Near the middle of the site on this target sits a tyrosine on a helix, a broad aromatic ring with a hydroxyl at its tip, and much of what follows concerns the side chains placed around it. The target is a GCN5-related N-acetyltransferase from Chthoniobacter flavus, a member of the family of enzymes that move an acetyl group from acetyl-coenzyme A onto another molecule. The binder is a small designed protein of 77 residues.

Target sequence: MLTMRSAAEHEVPTLHRLGLSSFQNRDRFDWGWTEEYLQYLLSTSSGFLHVAEVAGEPQIVGLHCGVWNYPECREDQCRFYWLYIDSRFRRRGIGTQLIQYSLARAAERGKRSAIVGIWGSDEPARQVVEHLGFQQVETLNLMRLTLD

Starting binder sequence: MLLAESDVDFEGSRVRIEVYDDGDRYARATTDDGRTVYVVPAVSPDNQDPDYVTVYVLLDERPGDPPRVKKYRIPAR

Computed backbone of the complex, before any changes:
């Protein structure tokens, strides 16, 4: 049986390690996955950190995080950041269920939309959000000028 | 009303933090190098020390990724 809930502050070290184990295949990114980021999500009215647990062994197997309010968002818009599922528990719909759980909490807060950024190379993440009905609204281009 | 103020070093920038309470608590940040940072005061009861105000300073420069965040405890006025 799968249970979904908000994380507790004492779980931050465990959740930090879960995310780190998921990032080992993405060594090109430095995006501030830290215990302080997780503490921020739990210690302010702005953030959320939702977890999925498997019954029979009290083990967290997935997490989803984001913010309800951020200075750059409209008041009726929330922003989703990261979804991680333990590799042993993937392809069981847990990611979809976690995002749906977060969407339900967003609706309770009067949110009318959710925004997520997806790297162009992250096909699995794109498939999950498209399955849930997210639609692409923008593409960002990174441009560089090398100076001598 | 200004509750707390401090200067901190964050991600290579010098950041001036000001925390106010005008019925609701909020904070402002300015940098010495033009970077945009945000400051959010903590509301968690596990960080309630009347001599300090706890804030989170955020740098959100990479779309699609979470921001960089650091916690600071700054002396209350």
């Amino acid at each position: 049986m799968l249970t979904m809930r908000s994380a507790a502050e004492h779980e931050v070290p465990t959740l930090h390690r879960l995310g780190l184990s998921s990032f080992q295949n993405r060594d090109r990114f430095d995006w501030g996955w830290t215990e302080e980021y997780l503490q921020y999500l739990l210690s302010t009215s702005s953030g959320f950190l939702h977890v999925a647990e498997v019954a029979g062994e009290p083990q967290i197997v997935g997490l989803h995080c984001g913010v309800w309010n951020y200075p750059e968002c409209r008041e009726d818009q929330c922003r989703f950041y990261w979804l991680y599922i333990d590799s042993r528990f993937r392809r069981r719909g847990i990611g979809t269920q976690l995002i749906q759980y977060s969407l339900a909490r967003a609706a309770e807060r009067g949110k009318r939309s959710a925004i997520v950024g997806i790297w162009g190379s992250d096909e699995p993440a794109r498939q999950v959000v498209e399955h849930l009905g997210f639609q692409q609204v923008e593409t960002l281009n990174l441009m560089r000028l090398t100076l001598d | 009303m200004l509750l707390a103020e401090s200067d901190v070093d964050f991600e290579g920038s010098r950041v001036r933090i000001e925390v106010y309470d005008d019925g609701d608590r909020y904070a402002r940040a300015t940098t010495d190098d033009g970077r945009t940072v945000y400051v959010v005061p903590a509301v968690s009861p596990d960080n309630q020390d009347p001599d300090y105000v706890t804030v989170y300073v955020l740098l959100d420069e990479r779309p699609g990724d979470p921001p960089r965040v650091k916690k600071y405890r700054i002396p209350a006025r």

The tyrosine is the target's Tyr40. Its helix also presents Glu36, Tyr37, Gln39, Ser43 and Thr44. To one side lie Trp31 and the strand residues Arg79, Tyr81 and Trp82; a loop adds Tyr70, Pro71 and Glu72. The surface is therefore rich in aromatic rings, with acidic and hydroxyl groups among them. The structures were computer models, and each effect was worked out by comparing how a structure prediction model scored the interfaces; nothing was measured. Each step changed the running best, which at first was the starting design.

The first step was Y56L. The binder's Tyr56, on strand 5, lay against the target's Gln39, Tyr40, Ser43 and Thr44, and hydrogen-bonded to Ser43. With leucine there, the design scored below the running best, which stayed as it was. The model did not place Leu56 reliably, so its contacts could not be read. Leucine lacks both the aromatic ring and the hydroxyl of tyrosine, and losing either might have mattered; this step could not say which.

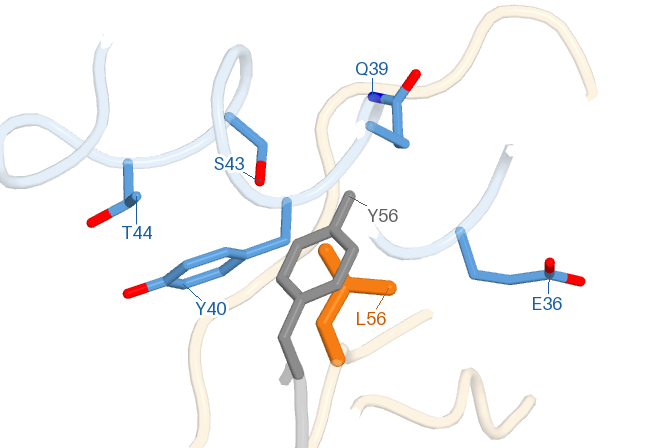
Y56L in close-up, with the old side chain in gray, the new one in orange and the target's Glu36, Gln39, Tyr40, Ser43 and Thr44 in blue. Dashes in these pictures mark polar contacts in a single prediction; the description keeps to bonds found in a majority of the models.

The second step paired V43A with G64A, both in binder loops. Val43 rested on the target's Thr44 and shared a backbone-to-backbone hydrogen bond with the target's Ser43. Gly64 came only lightly near Arg79, Tyr81, Trp82 and Gly117. The pair scored level with the running best and was not carried forward. Ala43 kept its backbone bond but lost the contact with Thr44, while Ala64 remained a light neighbor of the strand residues. Elsewhere, the backbone of the binder's Pro63 gained a hydrogen bond to Arg79, and the binder's Asp46 no longer sat close to the like-charged Glu9. The small effect may reflect the surviving backbone bond, which does not depend on the side chain at 43.

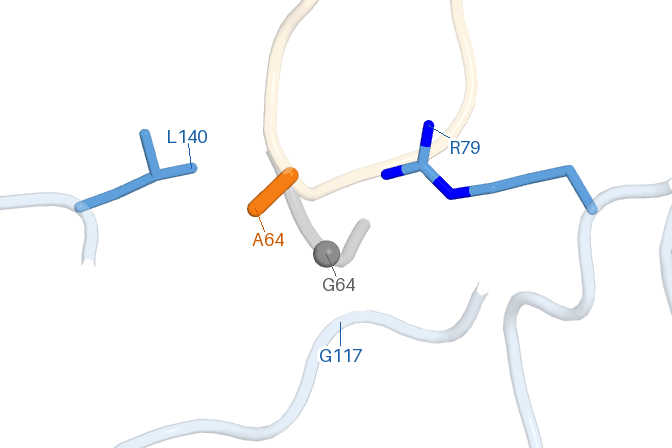
G64A in close-up, with the target's Arg79, Gly117 and Leu140.

Next came Y38M, on strand 4. The binder's Tyr38 covered the target's Tyr70, Pro71 and Glu72 and also hydrogen-bonded to Glu72. The predicted effect was close to nil, and the running best kept its tyrosine. Met38 still lay against Tyr70 and Pro71 but lost Glu72 altogether. A likely reason is that methionine, being long and nonpolar, can cover much of the same greasy surface without the hydroxyl.

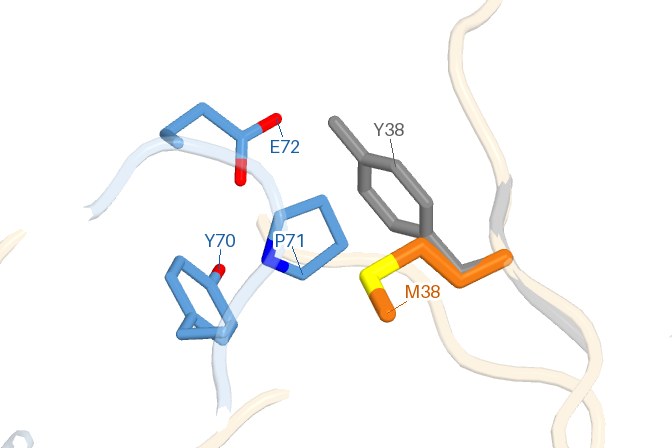
Y38M in close-up, with the target's Tyr70, Pro71 and Glu72.

The fourth step, P67I, turned to a loop where the binder's Pro67 touched the target's Tyr37 and Tyr81. Isoleucine was expected neither to help nor to hurt noticeably, and the running best was unchanged. Ile67 held on to Tyr81 and let go of Tyr37. Both side chains are nonpolar, which may be why one could stand in for the other at so little cost.

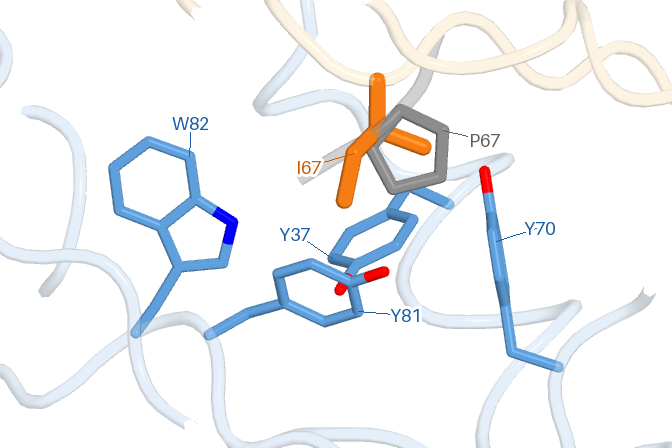
P67I in close-up, with the target's Tyr37, Tyr70, Tyr81 and Trp82.

The fifth step combined Y26W and A42S. The binder's Tyr26, on strand 3, had no steady contact with the target; its Ala42, in a loop, only grazed Ser43 and Thr44. Together the substitutions scored above the running best, and both were carried forward. Trp26 still made no steady contact, whereas the side chain of Ser42 hydrogen-bonded to the backbone of the target's Ser43. The backbone of the binder's Pro66 also gained a hydrogen bond to Trp31. Serine brings a hydroxyl that alanine lacks, so the new bond is a plausible source of the gain, but the two substitutions were never tested apart.

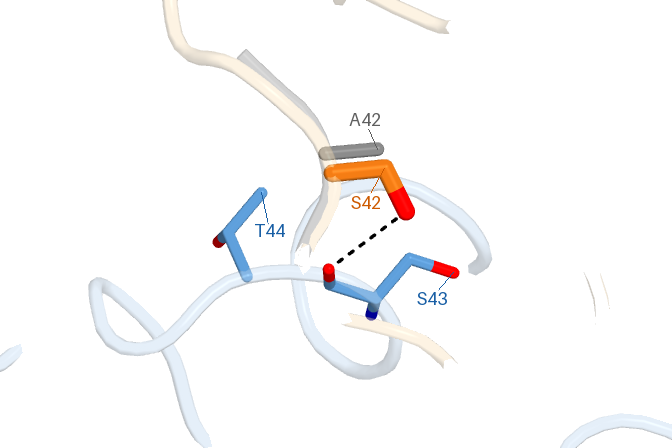
A42S in close-up, with the target's Ser43 and Thr44.

Step six was D60Y, in a loop. In the starting model the binder's Asp60 had touched Tyr70 and formed a salt bridge with Arg79, but in the running best it had no steady contact with the target. The predicted effect of tyrosine was strongly positive, and D60Y was carried forward. Tyr60 settled against the target's Tyr70 and Pro71. This came even though the binder's Arg62 lost its contact with Trp31 and the backbone of Pro66 lost its hydrogen bond to the same tryptophan. The likely reason is that a large aromatic ring suits a patch made of another ring and a proline better than a small charged group does.

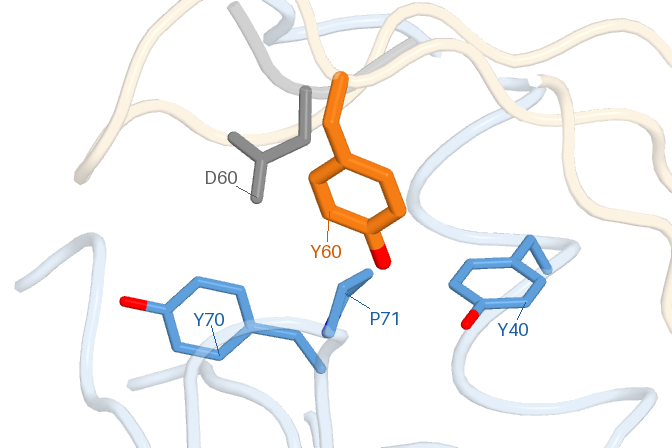
D60Y in close-up, with the target's Tyr40, Tyr70 and Pro71.

R62K followed, in the same loop. In the new running best, the binder's Arg62 made only slight contact with the target's Phe29 and Leu142. Lysine scored about even with arginine, so Arg62 stayed. In the model the backbone of Lys62 hydrogen-bonded to the target's Tyr70. The substitution kept the positive charge, and the side chain had had little hold on the target to begin with, which fits the flat result.

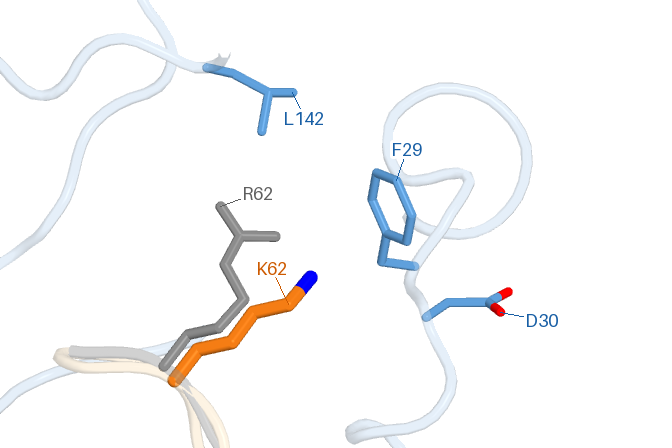
R62K in close-up, with the target's Phe29, Asp30 and Leu142.

The eighth step joined V40I and L58Q, on neighboring stretches of the binder's sheet. Val40 sat against the target's Tyr40 and Thr44, and Leu58 against Tyr40. The pair was expected to hurt badly, and neither substitution was kept. Neither new side chain was placed with confidence, so there were no new contacts to interpret. Glutamine puts a polar group where a nonpolar one had met an aromatic ring, and isoleucine adds bulk; either could have done the damage, and the step did not separate them.

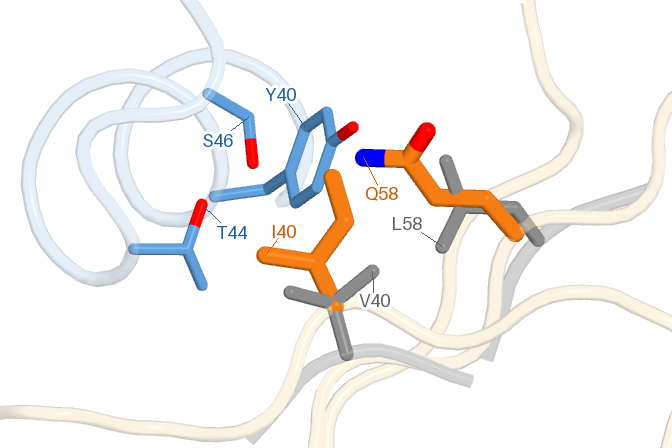
V40I and L58Q, laid onto the earlier design's pose, with the target's Tyr40, Thr44 and Ser46.

K70Y came next, on strand 6, where the binder's Lys70 lightly brushed the target's Glu36. The design scored below the running best, and lysine remained. The new tyrosine made no steady contact. The neighboring Val69 now reached Glu36, but the backbone of the binder's Lys71 lost its hydrogen bond to that residue. Tyrosine carries no positive charge to offer the acidic Glu36, which probably contributed.

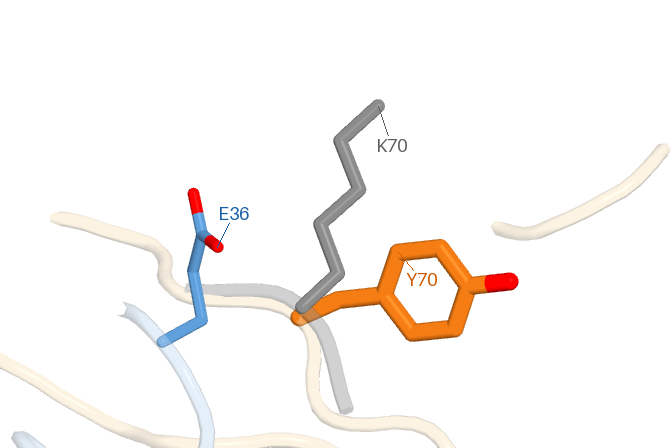
K70Y in close-up, with the target's Glu36.

The tenth step put S44G together with Y56V. The binder's Ser44, in a loop, hydrogen-bonded to the target's Glu9, shared a backbone-to-backbone hydrogen bond with the target's Ser43 and lay against that residue. Tyr56 still had the contacts described in the first step. The predicted effect was strongly negative, and the running best stood. Neither Gly44 nor Val56 had a reliable position. Glycine has no side chain to bond with Glu9, and valine has no ring to set beside Tyr40, but the blame cannot be divided between them.

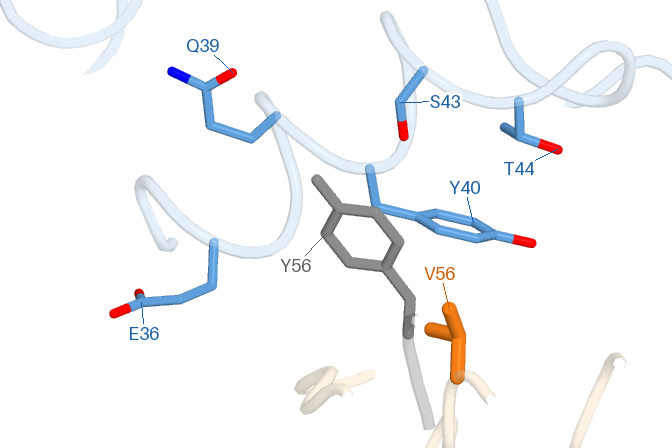
Y56V in close-up, with the target's Glu36, Gln39, Tyr40, Ser43 and Thr44.

Step eleven tried Y56F with K70R. Tyr56 again covered Gln39, Tyr40, Ser43 and Thr44 with its hydrogen bond to Ser43, and Lys70 again only grazed Glu36. The combination came out below the running best and was dropped. Phe56 touched all the same residues, without the hydrogen bond, and Arg70 formed a salt bridge with Glu36. Elsewhere, Ser42 lost its side-chain bond to the backbone of the target's Ser43, and Ser44 lost its backbone-to-backbone bond there. Those lost polar links may have outweighed the new salt bridge, though the step did not show which substitution was responsible.

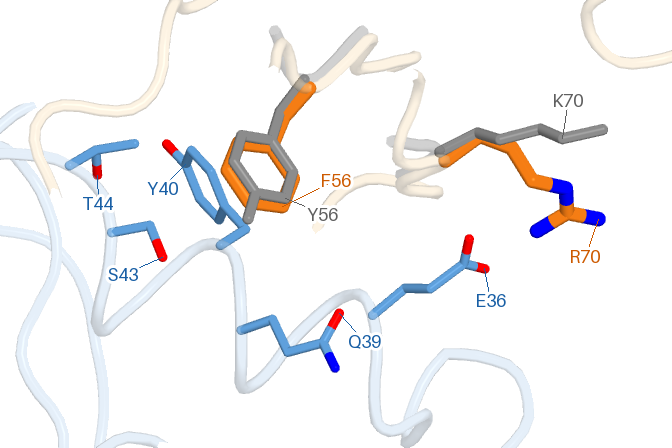
Y56F and K70R in close-up, with the target's Glu36, Gln39, Tyr40, Ser43 and Thr44.

Y56L was then tried again, this time in the improved running best, where Tyr56 had the same contacts as at the start. The design scored far below the running best, which kept its tyrosine. As before, the model gave no trustworthy position for Leu56. The result again fits a need for something that leucine lacks, whether the ring, the hydroxyl or both.

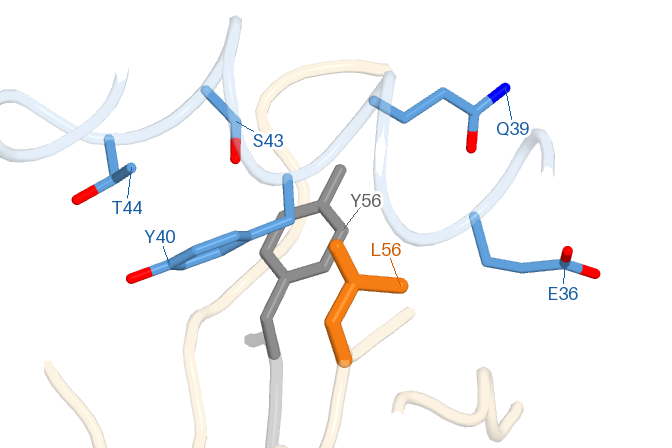
Y56L in close-up in the later design, with the target's Glu36, Gln39, Tyr40, Ser43 and Thr44.

In step thirteen, P66S, the binder's loop residue Pro66 sat among the target's Tyr37, Tyr81 and Trp82. Serine was expected to hurt, and proline was retained. Ser66 touched the very same residues, so the contacts alone do not explain the drop. One possibility is that serine, smaller and more polar, offers less nonpolar surface to these rings.

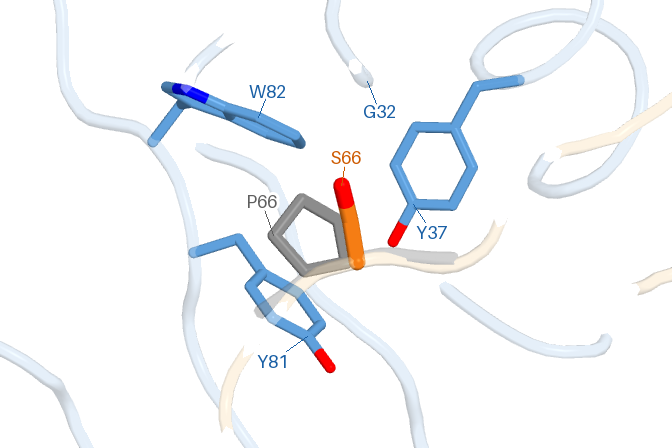
P66S in close-up, with the target's Gly32, Tyr37, Tyr81 and Trp82.

The next step paired V69L with K70H on strand 6. The binder's Val69 rested on the target's Tyr37 and Tyr40, and Lys70 brushed Glu36. Together they scored far below the running best, and neither was kept. Both new side chains lacked a dependable position. Leucine is larger than valine and may have crowded the space between the tyrosines, while histidine is a weaker base than lysine; the two effects cannot be told apart.

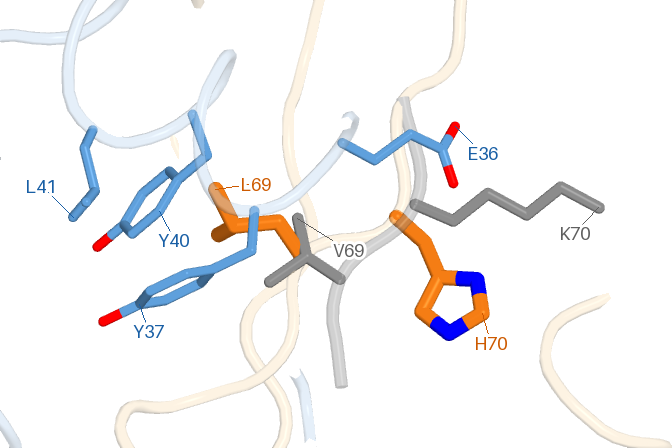
V69L and K70H, laid onto the earlier design's pose, with the target's Glu36, Tyr37, Tyr40 and Leu41.

P67Y returned to the loop position where isoleucine had been tried. In the running best, the binder's Pro67 touched the target's Tyr37. The predicted effect of tyrosine was negative, and proline stayed. Tyr67 moved over to Pro71 and gave up Tyr37, while the binder's Tyr60 gained Glu72 and its Pro66 gained Trp31. Those added contacts do not account for the lower score. The much larger side chain may simply have fitted poorly in the loop.

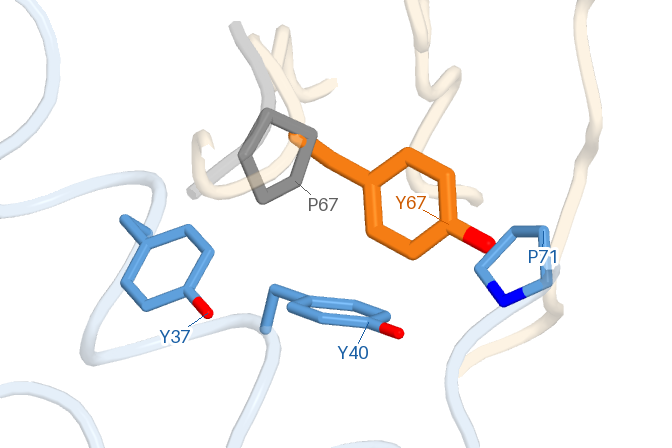
P67Y in close-up, with the target's Tyr37, Tyr40 and Pro71.

Step sixteen combined Y56F with R68H. Tyr56 had its usual contacts and its bond to Ser43. The binder's Arg68, on strand 6, had formed a salt bridge with Asp30 in the starting model but had no steady contact in the running best. This pair scored above the running best, and both substitutions were carried forward. Phe56 still covered Gln39, Tyr40, Ser43 and Thr44, and His68 lay against the target's Trp31. Elsewhere, Pro63 gained contact with Pro71 and Glu72, and the backbone of Gly64 gained a hydrogen bond to Tyr81. The aromatic ring of histidine is a reasonable partner for tryptophan, but the gain belongs to the pair.

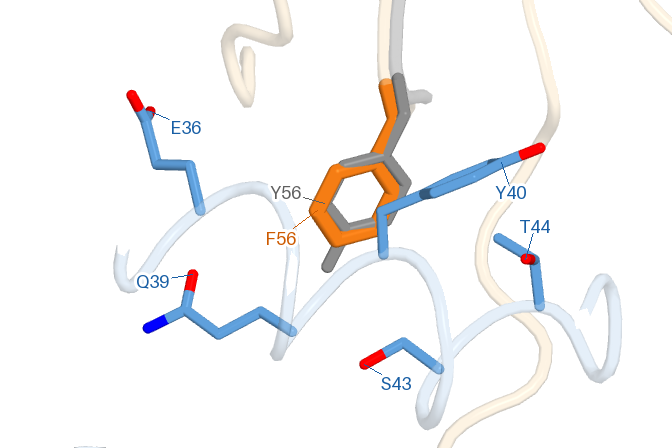
Y56F in close-up, with the target's Glu36, Gln39, Tyr40, Ser43 and Thr44.

Step seventeen was D32S with K70R. The binder's Asp32, in a loop, had no steady contact with the target, and Lys70 still only grazed Glu36. The score was practically unchanged, and the running best was left alone. Ser32 made no steady contact either, while Arg70 formed a salt bridge with Glu36. Since lysine already placed a positive charge near that acid, arginine may have added little.

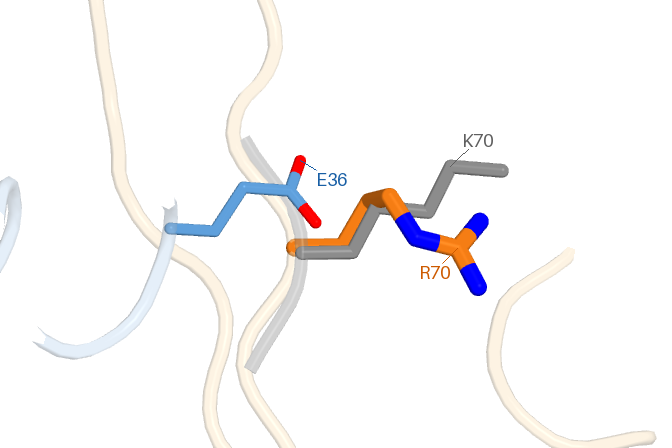
K70R in close-up, with the target's Glu36.

The best design overall was therefore the one from step sixteen, carrying Y26W, A42S, D60Y, Y56F and R68H. It scored far above the starting design, and its interface was modelled with confidence.

Final binder sequence: MLLAESDVDFEGSRVRIEVYDDGDRWARATTDDGRTVYVVPSVSPDNQDPDYVTVFVLLYERPGDPPHVKKYRIPAR

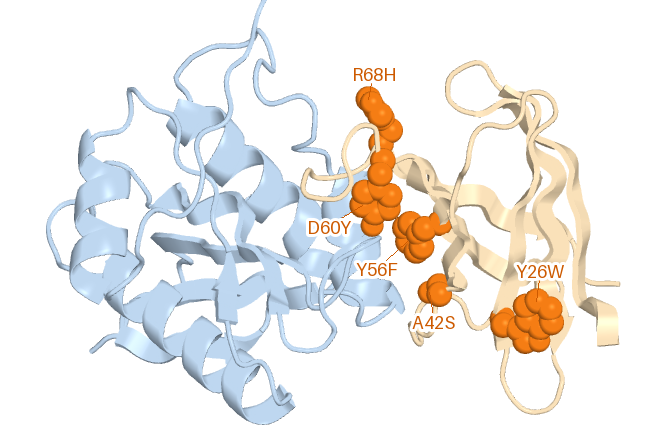
The whole final complex, with the target in pale blue, the binder in pale orange and the side chains that differ from the start as orange spheres.

What the predictions favor is a binder that surrounds the target's Tyr40 with a close, mostly nonpolar set of side chains. Position 56 wants an aromatic ring: leucine did badly twice and valine failed alongside S44G, while phenylalanine lost in one pair and won in another, so the tyrosine hydroxyl seems dispensable in the right setting. Valine at 40, leucine at 58 and valine at 69 are best left alone, although their replacements were tested only in pairs. Position 60 gives the clearest lesson, since a tyrosine there, facing Tyr70 and Pro71, brought a large gain by itself.

Around the target's Ser43, small polar residues at 42 and 44 are favored for their hydrogen bonds, again with the doubt that comes from paired substitutions. Proline suits position 66 better than serine, and at 67 proline or isoleucine is preferred to a bulky tyrosine. Histidine at 68 is a promising partner for Trp31, though it was never isolated. Near Glu36, position 70 should keep a positive charge; lysine and arginine both appear acceptable, while tyrosine does not. The things to avoid are polar groups pressed against Tyr40, the loss of the ring at 56, and added bulk where the fit is already close.